An exposed β-strand poses two chemical problems at once: its backbone offers hydrogen bonds only to a partner in the right register, and its side chains must be accommodated without stranding their charges away from water. On the bacterial hydrogenase maturation factor HypA, the strand in question mixed glutamates and serines with branched hydrocarbon side chains. Nothing here was tested at the bench; all structures and effects on binding were a model's predictions.

Target sequence: MHEMSIAQSIVDIVEKEMASHGVEQLKAVNISVGKWAAVVPEQLAFCFSMLTADTNMAGATLSIREVPLGYTCSGCGAEFTAGEMSIVCPRCGDTHIDLTSGRELSIESIEVAD

Starting antibody Fv: VH: QVQLQESGPGLVKPSETLSLTCTVSGGGASVGSGSWGWIRQPPGKGLEWIGSIYKGGITYYNPSLKSRVTISVDTSKNQFSLKMNSMTAADTAVYYCARLQRFISLSGPPYTEITFDYWGQGTLVTVSS VL: QSALTQPPSVSGAPGQRVAISCTGSSAYIGPRNSVHWYQQLPRTAPKLLIYGNKLRRSGVPDRFSGSQSGTSASLVITGLQPEDEADYFCQSYNESTGISVFGTGTKVTVL

The two are predicted to dock like this:
């Protein structure tokens, strides 16, 4: 399962950081997930809870911040966001726009329960 | 939910020692399993961090106050306290106790962060001759 | 001298956007610092709003947002409401020294 593999990777990274910082109990993991990251947030949170249930991460929340689609126009340099796929710059009408955010899948921070 | 309540004298004479206590309650909270801090605010002015005590007893203090400040924990009373020596009129302020929330940033190379996620209501301490 | 400087006041009409800056040296706002934001309503204790530059605490409306760039951080309030009238403080923490510092504070006035 795609979300299970991703959740396992998150658990592995968080476990290493907990060990490095002497963290005994985890409160939360804060992640950012882009709108186009091909991840179902609810499914990812469920997988995380299953993988952590019998560990020192038990009860920790996977907090997910959704990142909207962000673009930069090659023609005028404008930066803008959109709720859906954009094909034109709203400032100058150029069609040479680059998606610059919205595909993120990254761990921002962990919160300690001590 | 964790609750914090400051207690202590509202009036202190110059050169005397301030002694404040913060009682931790609610949410099954144990003072020994958390990290705690003291922050003050002179009337009409901003916030000044005084110091913090971490789980395990390690303390850090504002360098400008370090020589005068001691923070300690009493697990038997579920309290932590502030002692500040040699009080002057400049020390007149509202004193807050707070719970530290530690988190580790992973968005780049890892580093530790501290916030104050629960605060007491504050207690005014006036230093008056 | 405060290590984190904020404008003393900002104002806006209901529905408008206001921004509060927080500036400091790289020892306080830099690659190994996040900025956290507190709201203090009149005669109450400060309340954590934003932490880690941009994470909202549970229950904080999404009209509050934060960011950091270089040695500066910003708290933005969109759709300004009368209940947003308060003092706002930034805060940072230096993990090398264990020192926490608060900004000078900004009074937000709703016109």
């Amino acid at each position: 399962m795609h979300e299970m593999s991703i959740a396992q990777s998150i658990v592995d990274i968080v476990e290493k950081e907990m060990a490095s910082h002497g963290v005994e109990q985890l409160k939360a993991v804060n992640i950012s997930v882009g709108k186009w990251a091909a991840v179902v947030p609810e499914q990812l949170a469920f997988c995380f809870s299953m993988l952590t249930a019998d560990t020192n991460m038990a009860g920790a929340t996977l907090s997910i911040r959704e990142v909207p689609l962000g673009y930069t126009c090659s023609g005028c340099g404008a930066e803008f966001t959109a709720g859906e796929m954009s094909i034109v710059c709203p400032r100058c009408g150029d069609t040479h726009i680059d998606l610059t955010s919205g595909r993120e899948l990254s761990i921002e921070s962990i919160e300690v329960a001590d | 939910q964790v609750q914090l309540q400051e207690s202590g004298p509202g009036l202190v004479k110059p050169s005397e020692t301030l002694s404040l206590t913060c009682t931790v309650s609610g949410g099954g909270a144990s003072v020994g399993s958390g990290s705690w801090g003291w922050i003050r605010q002179p009337p009409g002015k901003g916030l000044e961090w005084i110091g913090s005590i971490y789980k395990g007893g390690i303390t850090y203090y504002n360098p400008s106050l370090k020589s005068r400040v001691t923070i300690s924990v009493d697990t038997s009373k579920n309290q932590f306290s502030l002692k500040m020596n040699s009080m002057t009129a400049a020390d007149t302020a509202v004193y807050y106790c707070a719970r530290l929330q530690r988190f580790i940033s992973l968005s780049g190379p890892p580093y530790t962060e501290i916030t104050f996620d629960y605060w007491g209501q504050g207690t005014l301490v006036t230093v008056s001759s | 001298q405060s290590a984190l400087t904020q404008p003393p006041s900002v104002s806006g009409a209901p529905g408008q956007r206001v921004a509060i800056s927080c500036t400091g040296s790289s020892a306080y706002i830099g690659p190994r610092n996040s900025v956290h934001w507190y709201q203090q309503l009149p005669r109450t204790a400060p309340k954590l709003l934003i932490y880690g530059n941009k994470l909202r605490r549970s229950g904080v409306p999404d009209r509050f947002s934060g960011s950091q760039s270089g040695t500066s951080a910003s708290l933005v309030i969109t759709g300004l409401q009368p209940e947003d009238e308060a003092d706002y403080f930034c805060q940072s923490y230096n993990e090398s020294t264990g020192i926490s510092v608060f900004g000078t504070g900004t009074k937000v006035t709703v016109l």

Numbering ran sequentially along each chain, and antibody residues are marked VH or VL. Initially, VH R102, I104, L106 and S107 in CDR-H3 made backbone hydrogen bonds along the HypA strand at V112, I110 and E108. CDR-L2 met HypA N30, R65 and E108. Each trial altered the best design so far, the incumbent.

## Trial 1: VH 103 and 104

VH F103L and I104Y changed adjacent CDR-H3 residues. The phenylalanine had rested on HypA S109 and E111, the isoleucine on H21 and I110. The pair was expected to reduce affinity and was discarded. The tyrosine additionally reached HypA V23 and V112, but VH Q101 lost its hydrogen bond to the V112 backbone, and VH L106 left HypA I107. Redistributing bulk may have unseated the loop.

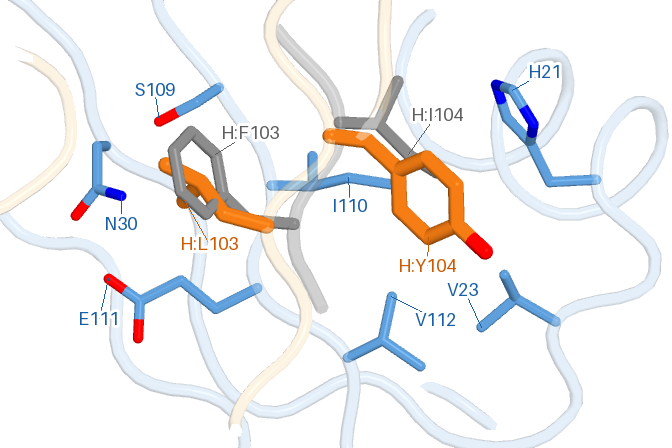
VH F103L and I104Y near HypA H21, I110 and E111, with old side chains gray, new ones orange and target residues blue. These views use one predicted model apiece and draw its polar contacts as dashes; the text follows the consensus of the predictions, so the two can differ.

## Trial 2: VH 103 and 107, VL 54

VH F103Y and S107K were combined with VL K54Y. The phenylalanine had covered HypA S109 and E111, the serine had bonded to the E108 backbone, and the CDR-L2 lysine had formed a salt bridge with E108 while pressing against positive R65.

Expected to enhance affinity, this combination became the incumbent. Both VH positions kept their contacts, and VH K107 added packing against HypA E108, though near R65. VL Y54 lay against HypA R65 and hydrogen-bonded to E108. A neutral, polar ring plausibly suited these opposite charges, but no substitution was isolated.

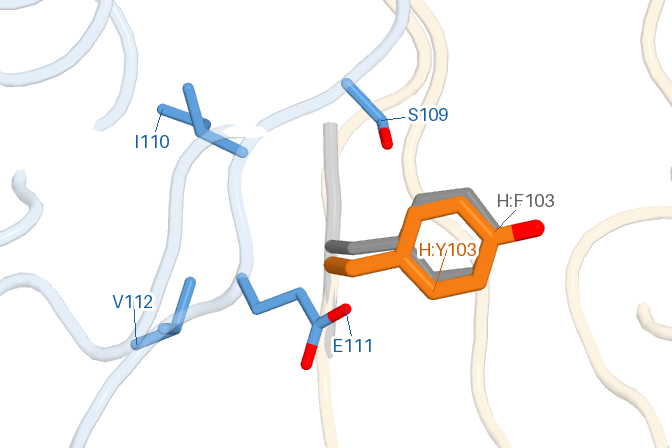
VH F103Y beside HypA S109, I110, E111 and V112.

## Trial 3: VL 55

VL L55I moved the branch point of a CDR-L2 side chain resting on HypA N30. It was expected to reduce affinity, so leucine stayed. Isoleucine still met N30, but VH K55 lost its salt bridge to HypA E24, and VH L106 its contact with HypA S109. The local contacts offered no explanation.

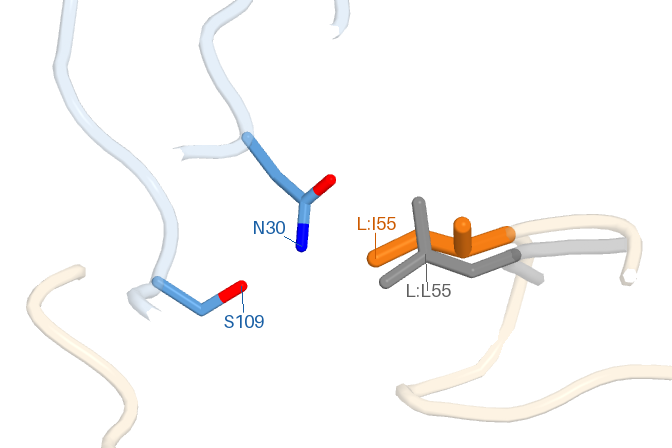
VL L55I with HypA N30 and S109.

## Trial 4: VH 54

VH Y54P replaced a CDR-H2 tyrosine that had no lasting contact with HypA. The substitution was expected to enhance affinity and was carried forward. Proline also stayed clear of the target, and VH L106 lost its packing against HypA S109. Proline's restricted backbone may have steadied CDR-H2, although the contacts did not account for the gain.

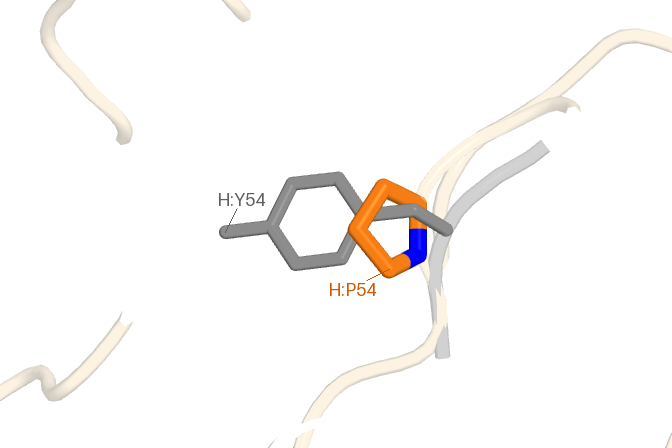
VH Y54P, with no HypA residue near enough to be drawn.

## Trial 5: VH 107 and 109

VH K107R came with VH P109G. The lysine had lain against HypA E108 and bonded to its backbone; the proline had no regular partner. Together they were expected to reduce affinity, and neither was kept. Arginine made a salt bridge to E108, but the backbone bond disappeared, as did the hydrogen bond from VL Y54. The ion pair apparently could not offset a shifted or loosened loop.

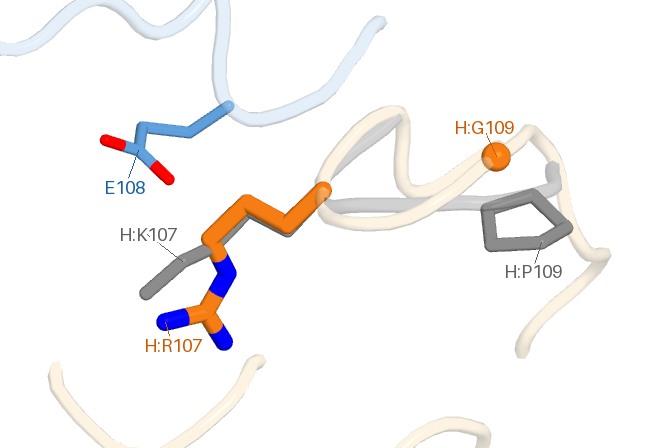
VH K107R and P109G with HypA E108.

## Trial 6: VH 33

In CDR-H1, VH S33K put a positive charge where serine had only grazed HypA D114. Predicted affinity was essentially unchanged, and the incumbent stood. Lysine likewise only brushed the aspartate, suggesting that the opposite charges never formed a useful pair.

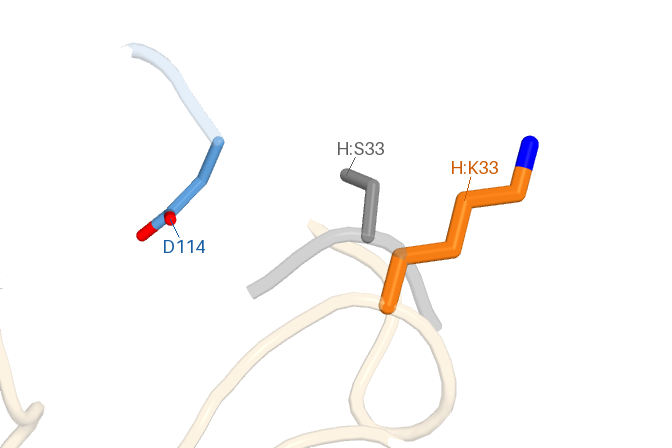
VH S33K near HypA D114.

## Trial 7: VH 106

VH L106H replaced the leucine lying against E17 on a HypA helix and I107 on the strand. This single substitution was expected to reduce affinity sharply and was rejected. Histidine kept those contacts and added packing against HypA E108, but neighboring VH K107 lost its backbone bond to that residue. A flat, polar ring probably fitted poorly where an aliphatic group had sat, disturbing the strand pairing.

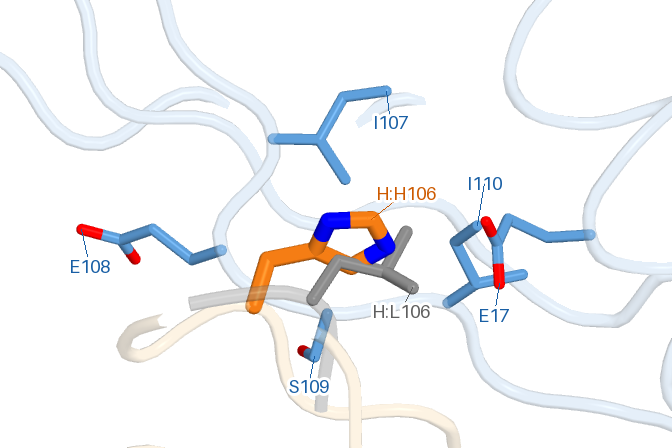
VH L106H among HypA E17, I107 and E108.

## Trial 8: VH 55, 102 and 105

VH K55Q, R102I and S105D were made together. The lysine had formed a salt bridge with HypA E24, the arginine had held V112 through packing and a backbone bond, and the serine had skimmed E108 and S109. The set was expected to reduce affinity greatly and was dropped. No reliable binding arrangement emerged. Removing two positive charges and adding a negative one may have been costly beside so acidic a strand.

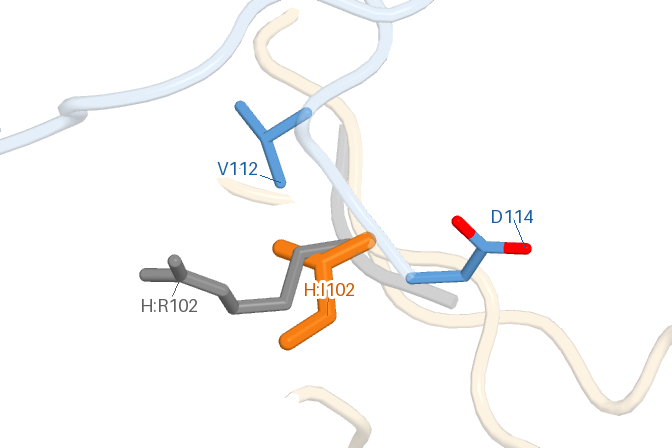
VH R102I with HypA V112 and D114.

## Trial 9: VH 112 and VL 54

VH T112M altered a CDR-H3 threonine at the fringe of HypA H21, while VL Y54S removed the ring that lay on HypA R65 and E108 and hydrogen-bonded to the latter. The changes were expected to reduce affinity, leaving the incumbent in place. Neither new residue held a contact, and VL L55 came away from HypA N30. Serine was probably too short, though the methionine could also have contributed.

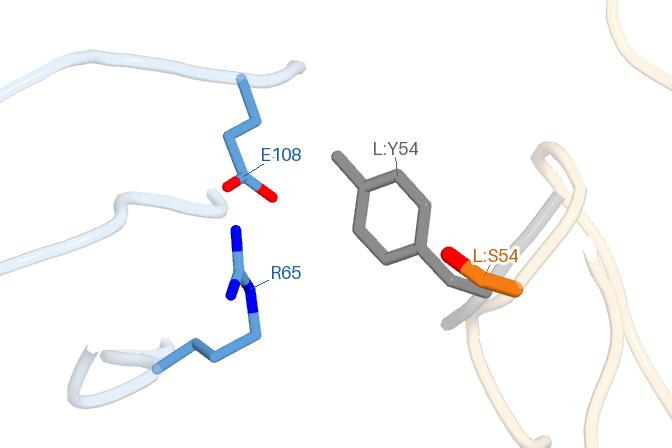
VL Y54S with HypA R65 and E108.

## Trial 10: VH 106, 107 and 110

VH L106H returned alongside VH K107E and P110L. The leucine had touched HypA E17 and I107, both it and the lysine had bonded to the E108 backbone, and the proline had grazed E17 and H21. Expected to reduce affinity severely, the variant was set aside. It could not be placed on HypA with confidence. Histidine had already been damaging alone, and a glutamate facing HypA E108 plausibly added repulsion.

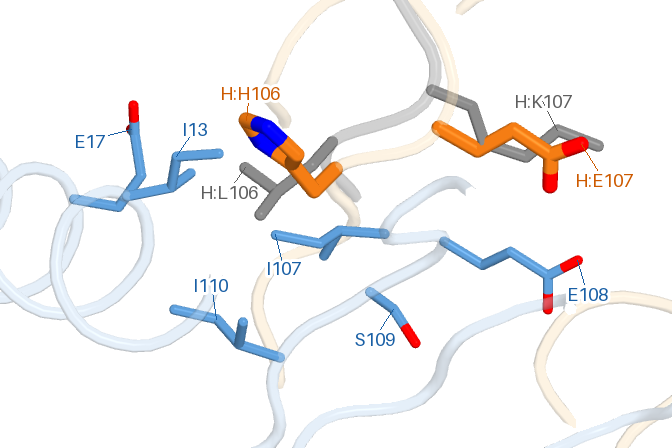
VH L106H and K107E near HypA E17, I107 and E108.

## Trial 11: VH 113 and VL 55

VH E113Y and VL L55F introduced two aromatic rings. The CDR-H3 glutamate had lacked a stable target contact, and the leucine had met only HypA N30. The pair was expected to enhance affinity and entered the incumbent.

The tyrosine packed against HypA S109 and hydrogen-bonded to it, while the phenylalanine spread over N30, I31, R65 and E108. Among other adjustments, VH Y103 exchanged HypA S109 for I110, and VH K55 traded its salt bridge with HypA E24 for packing on D114. Broader coverage of the strands likely helped, but the credit could not be divided.

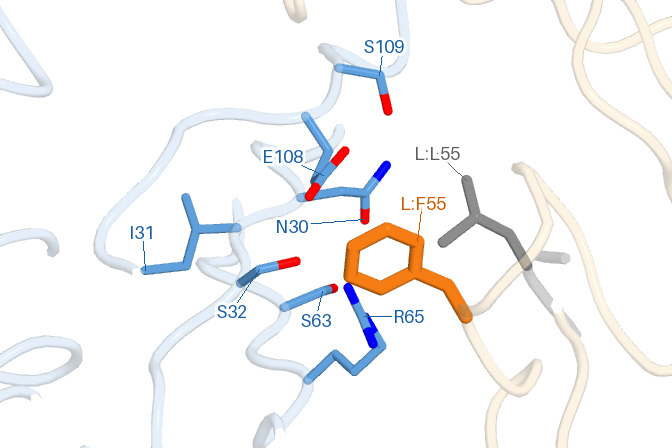
VL L55F with HypA N30, I31, R65 and E108.

## Trial 12: VH 106 and 107

VH L106S and K107N shortened the leucine against HypA E17 and I107 and the lysine, which by now held E108 through both a backbone bond and a salt bridge. The substitutions were expected to reduce affinity and were not retained. Serine kept I107 but lost E17, and asparagine offered E108 only a hydrogen bond. Thinner packing and weaker backbone pairing were both plausible causes.

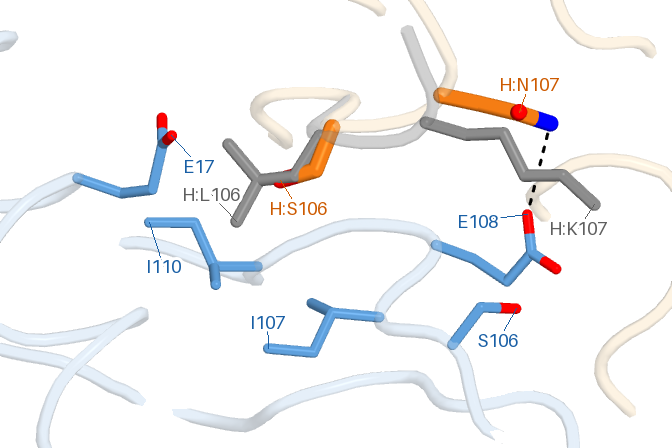
VH L106S and K107N beside HypA E17, I107 and E108.

## Trial 13: VH 33 and 113, VL 54

VH S33D and Y113M accompanied VL Y54H. The old residues had, respectively, brushed HypA D114, hydrogen-bonded to S109 and rested on R65. Affinity was expected to stay about level, so the incumbent remained. Histidine hydrogen-bonded to HypA R65 and E108, whereas aspartate and methionine made only glancing contacts. CDR-H3 also lost some packing and the VH K107 salt bridge. Gains and losses may have canceled.

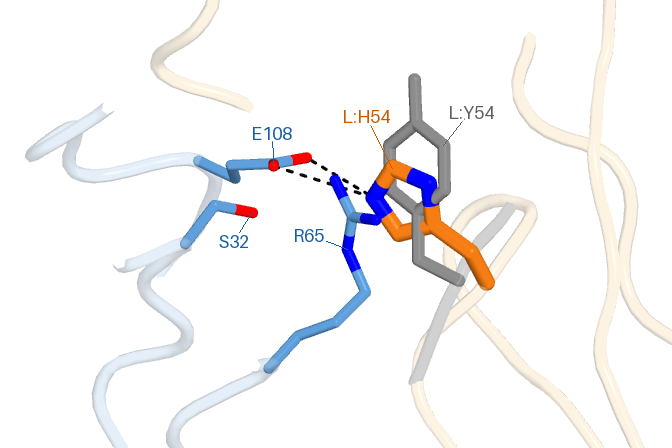
VL Y54H with HypA S32, R65 and E108.

## Trial 14: VH 99 and 113

VH R99P removed a positive charge near HypA K27, and VH Y113G removed the ring on HypA S109. This was expected to reduce affinity by a wide margin, and both were discarded. Neither new residue engaged the target, and VH Q101, Y103 and I104 each lost packing along the strand. Proline and glycine on opposite sides of CDR-H3 may have distorted the loop, outweighing any relief of repulsion.

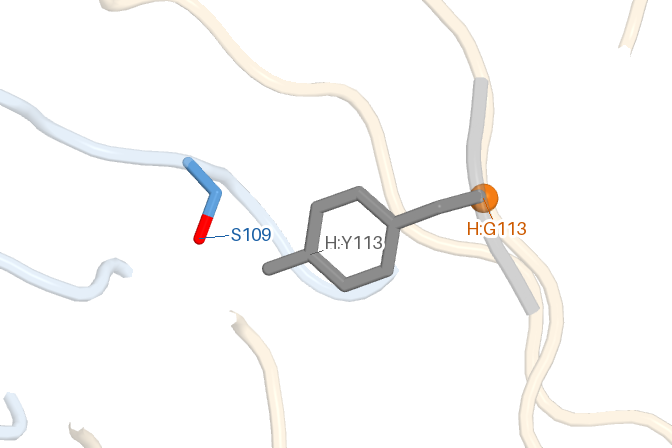
VH Y113G near HypA S109.

## Trial 15: VH 110

VH P110A replaced a CDR-H3 proline that now leaned on HypA H21. No appreciable change in affinity was predicted, and proline was retained. Alanine scarcely reached the histidine, implying that neither this contact nor the ring's rigidity contributed much.

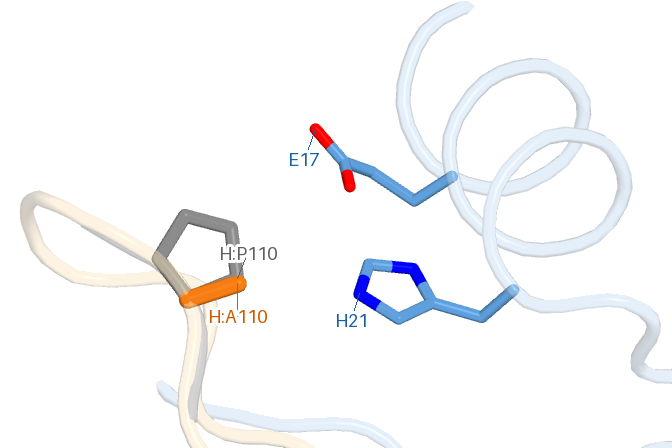
VH P110A with HypA E17 and H21.

## Trial 16: VH 113

VH Y113F deleted the hydroxyl of the tyrosine that packed against and hydrogen-bonded to HypA S109. Expected affinity held roughly steady, and the incumbent was kept. Phenylalanine preserved the packing without the bond, which suggested that the bond was worth little more than the ones to water it replaced.

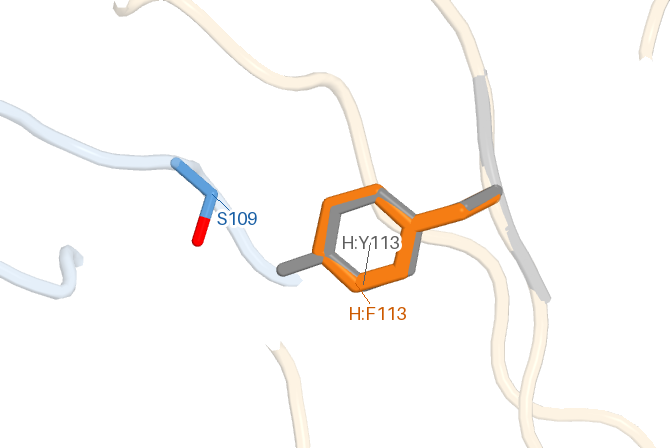
VH Y113F beside HypA S109.

## Trial 17: VH 103 and VL 54

VH Y103R and VL Y54P exchanged two tyrosines, the first lying on HypA I110 and E111, the second on R65. The exchange was expected to reduce affinity and was not adopted. Arginine gained a salt bridge to E111 but left I110, while proline still touched R65. VH Q101 also lost its packing on HypA E111. The new ion pair seemingly could not make up for two missing aromatic rings.

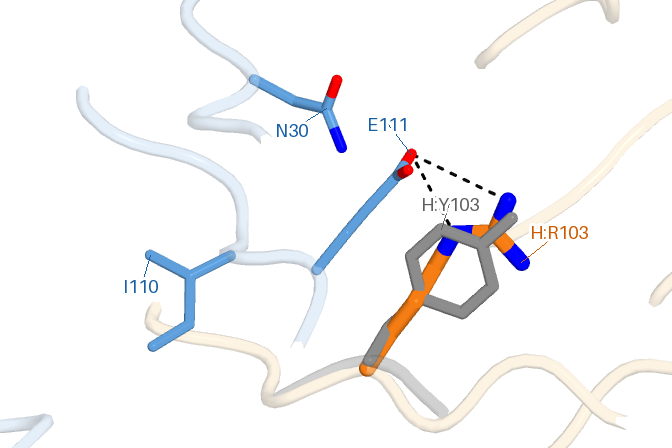
VH Y103R with HypA N30, I110 and E111.

## The resulting design

The best design came from trial 11 and carried VH Y54P, F103Y, S107K and E113Y with VL K54Y and L55F. Its interface was modeled with confidence, and the substitutions together were expected to enhance affinity greatly over the start.

Final sequence: VH: QVQLQESGPGLVKPSETLSLTCTVSGGGASVGSGSWGWIRQPPGKGLEWIGSIPKGGITYYNPSLKSRVTISVDTSKNQFSLKMNSMTAADTAVYYCARLQRYISLKGPPYTYITFDYWGQGTLVTVSS VL: QSALTQPPSVSGAPGQRVAISCTGSSAYIGPRNSVHWYQQLPRTAPKLLIYGNYFRRSGVPDRFSGSQSGTSASLVITGLQPEDEADYFCQSYNESTGISVFGTGTKVTVL

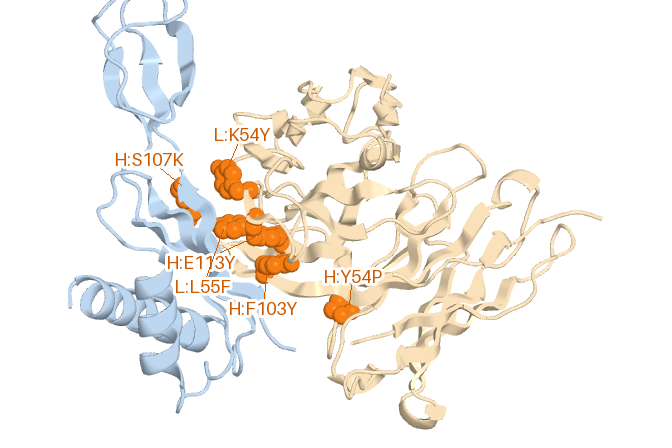
The final complex, with HypA pale blue, the antibody pale orange and side chains that differ from the start as orange spheres.

## What HypA asked of a binder

The predictions favored a CDR-H3 paired backbone to backbone with HypA E108, I110 and V112 through VH 102, 104, 106 and 107. Leucine at VH 106 was the clearest side-chain preference. Combined substitutions also supported isoleucine at VH 104, lysine at VH 107 and, less directly, arginine at VH 102 near HypA D114.

Around that core, they favored aromatic rings at VH 103, VH 113, VL 54 and VL 55, although each entered with other changes. The hydroxyl at VH 113 was dispensable, and proline at VH 54 helped without a steady target contact.

They disfavored polar replacements at VH 106, isoleucine at VL 55, and combinations that brought acidic residues to the strand or put glycine or proline into CDR-H3. An added salt bridge brought no predicted benefit when backbone pairing or aromatic packing was lost along with it.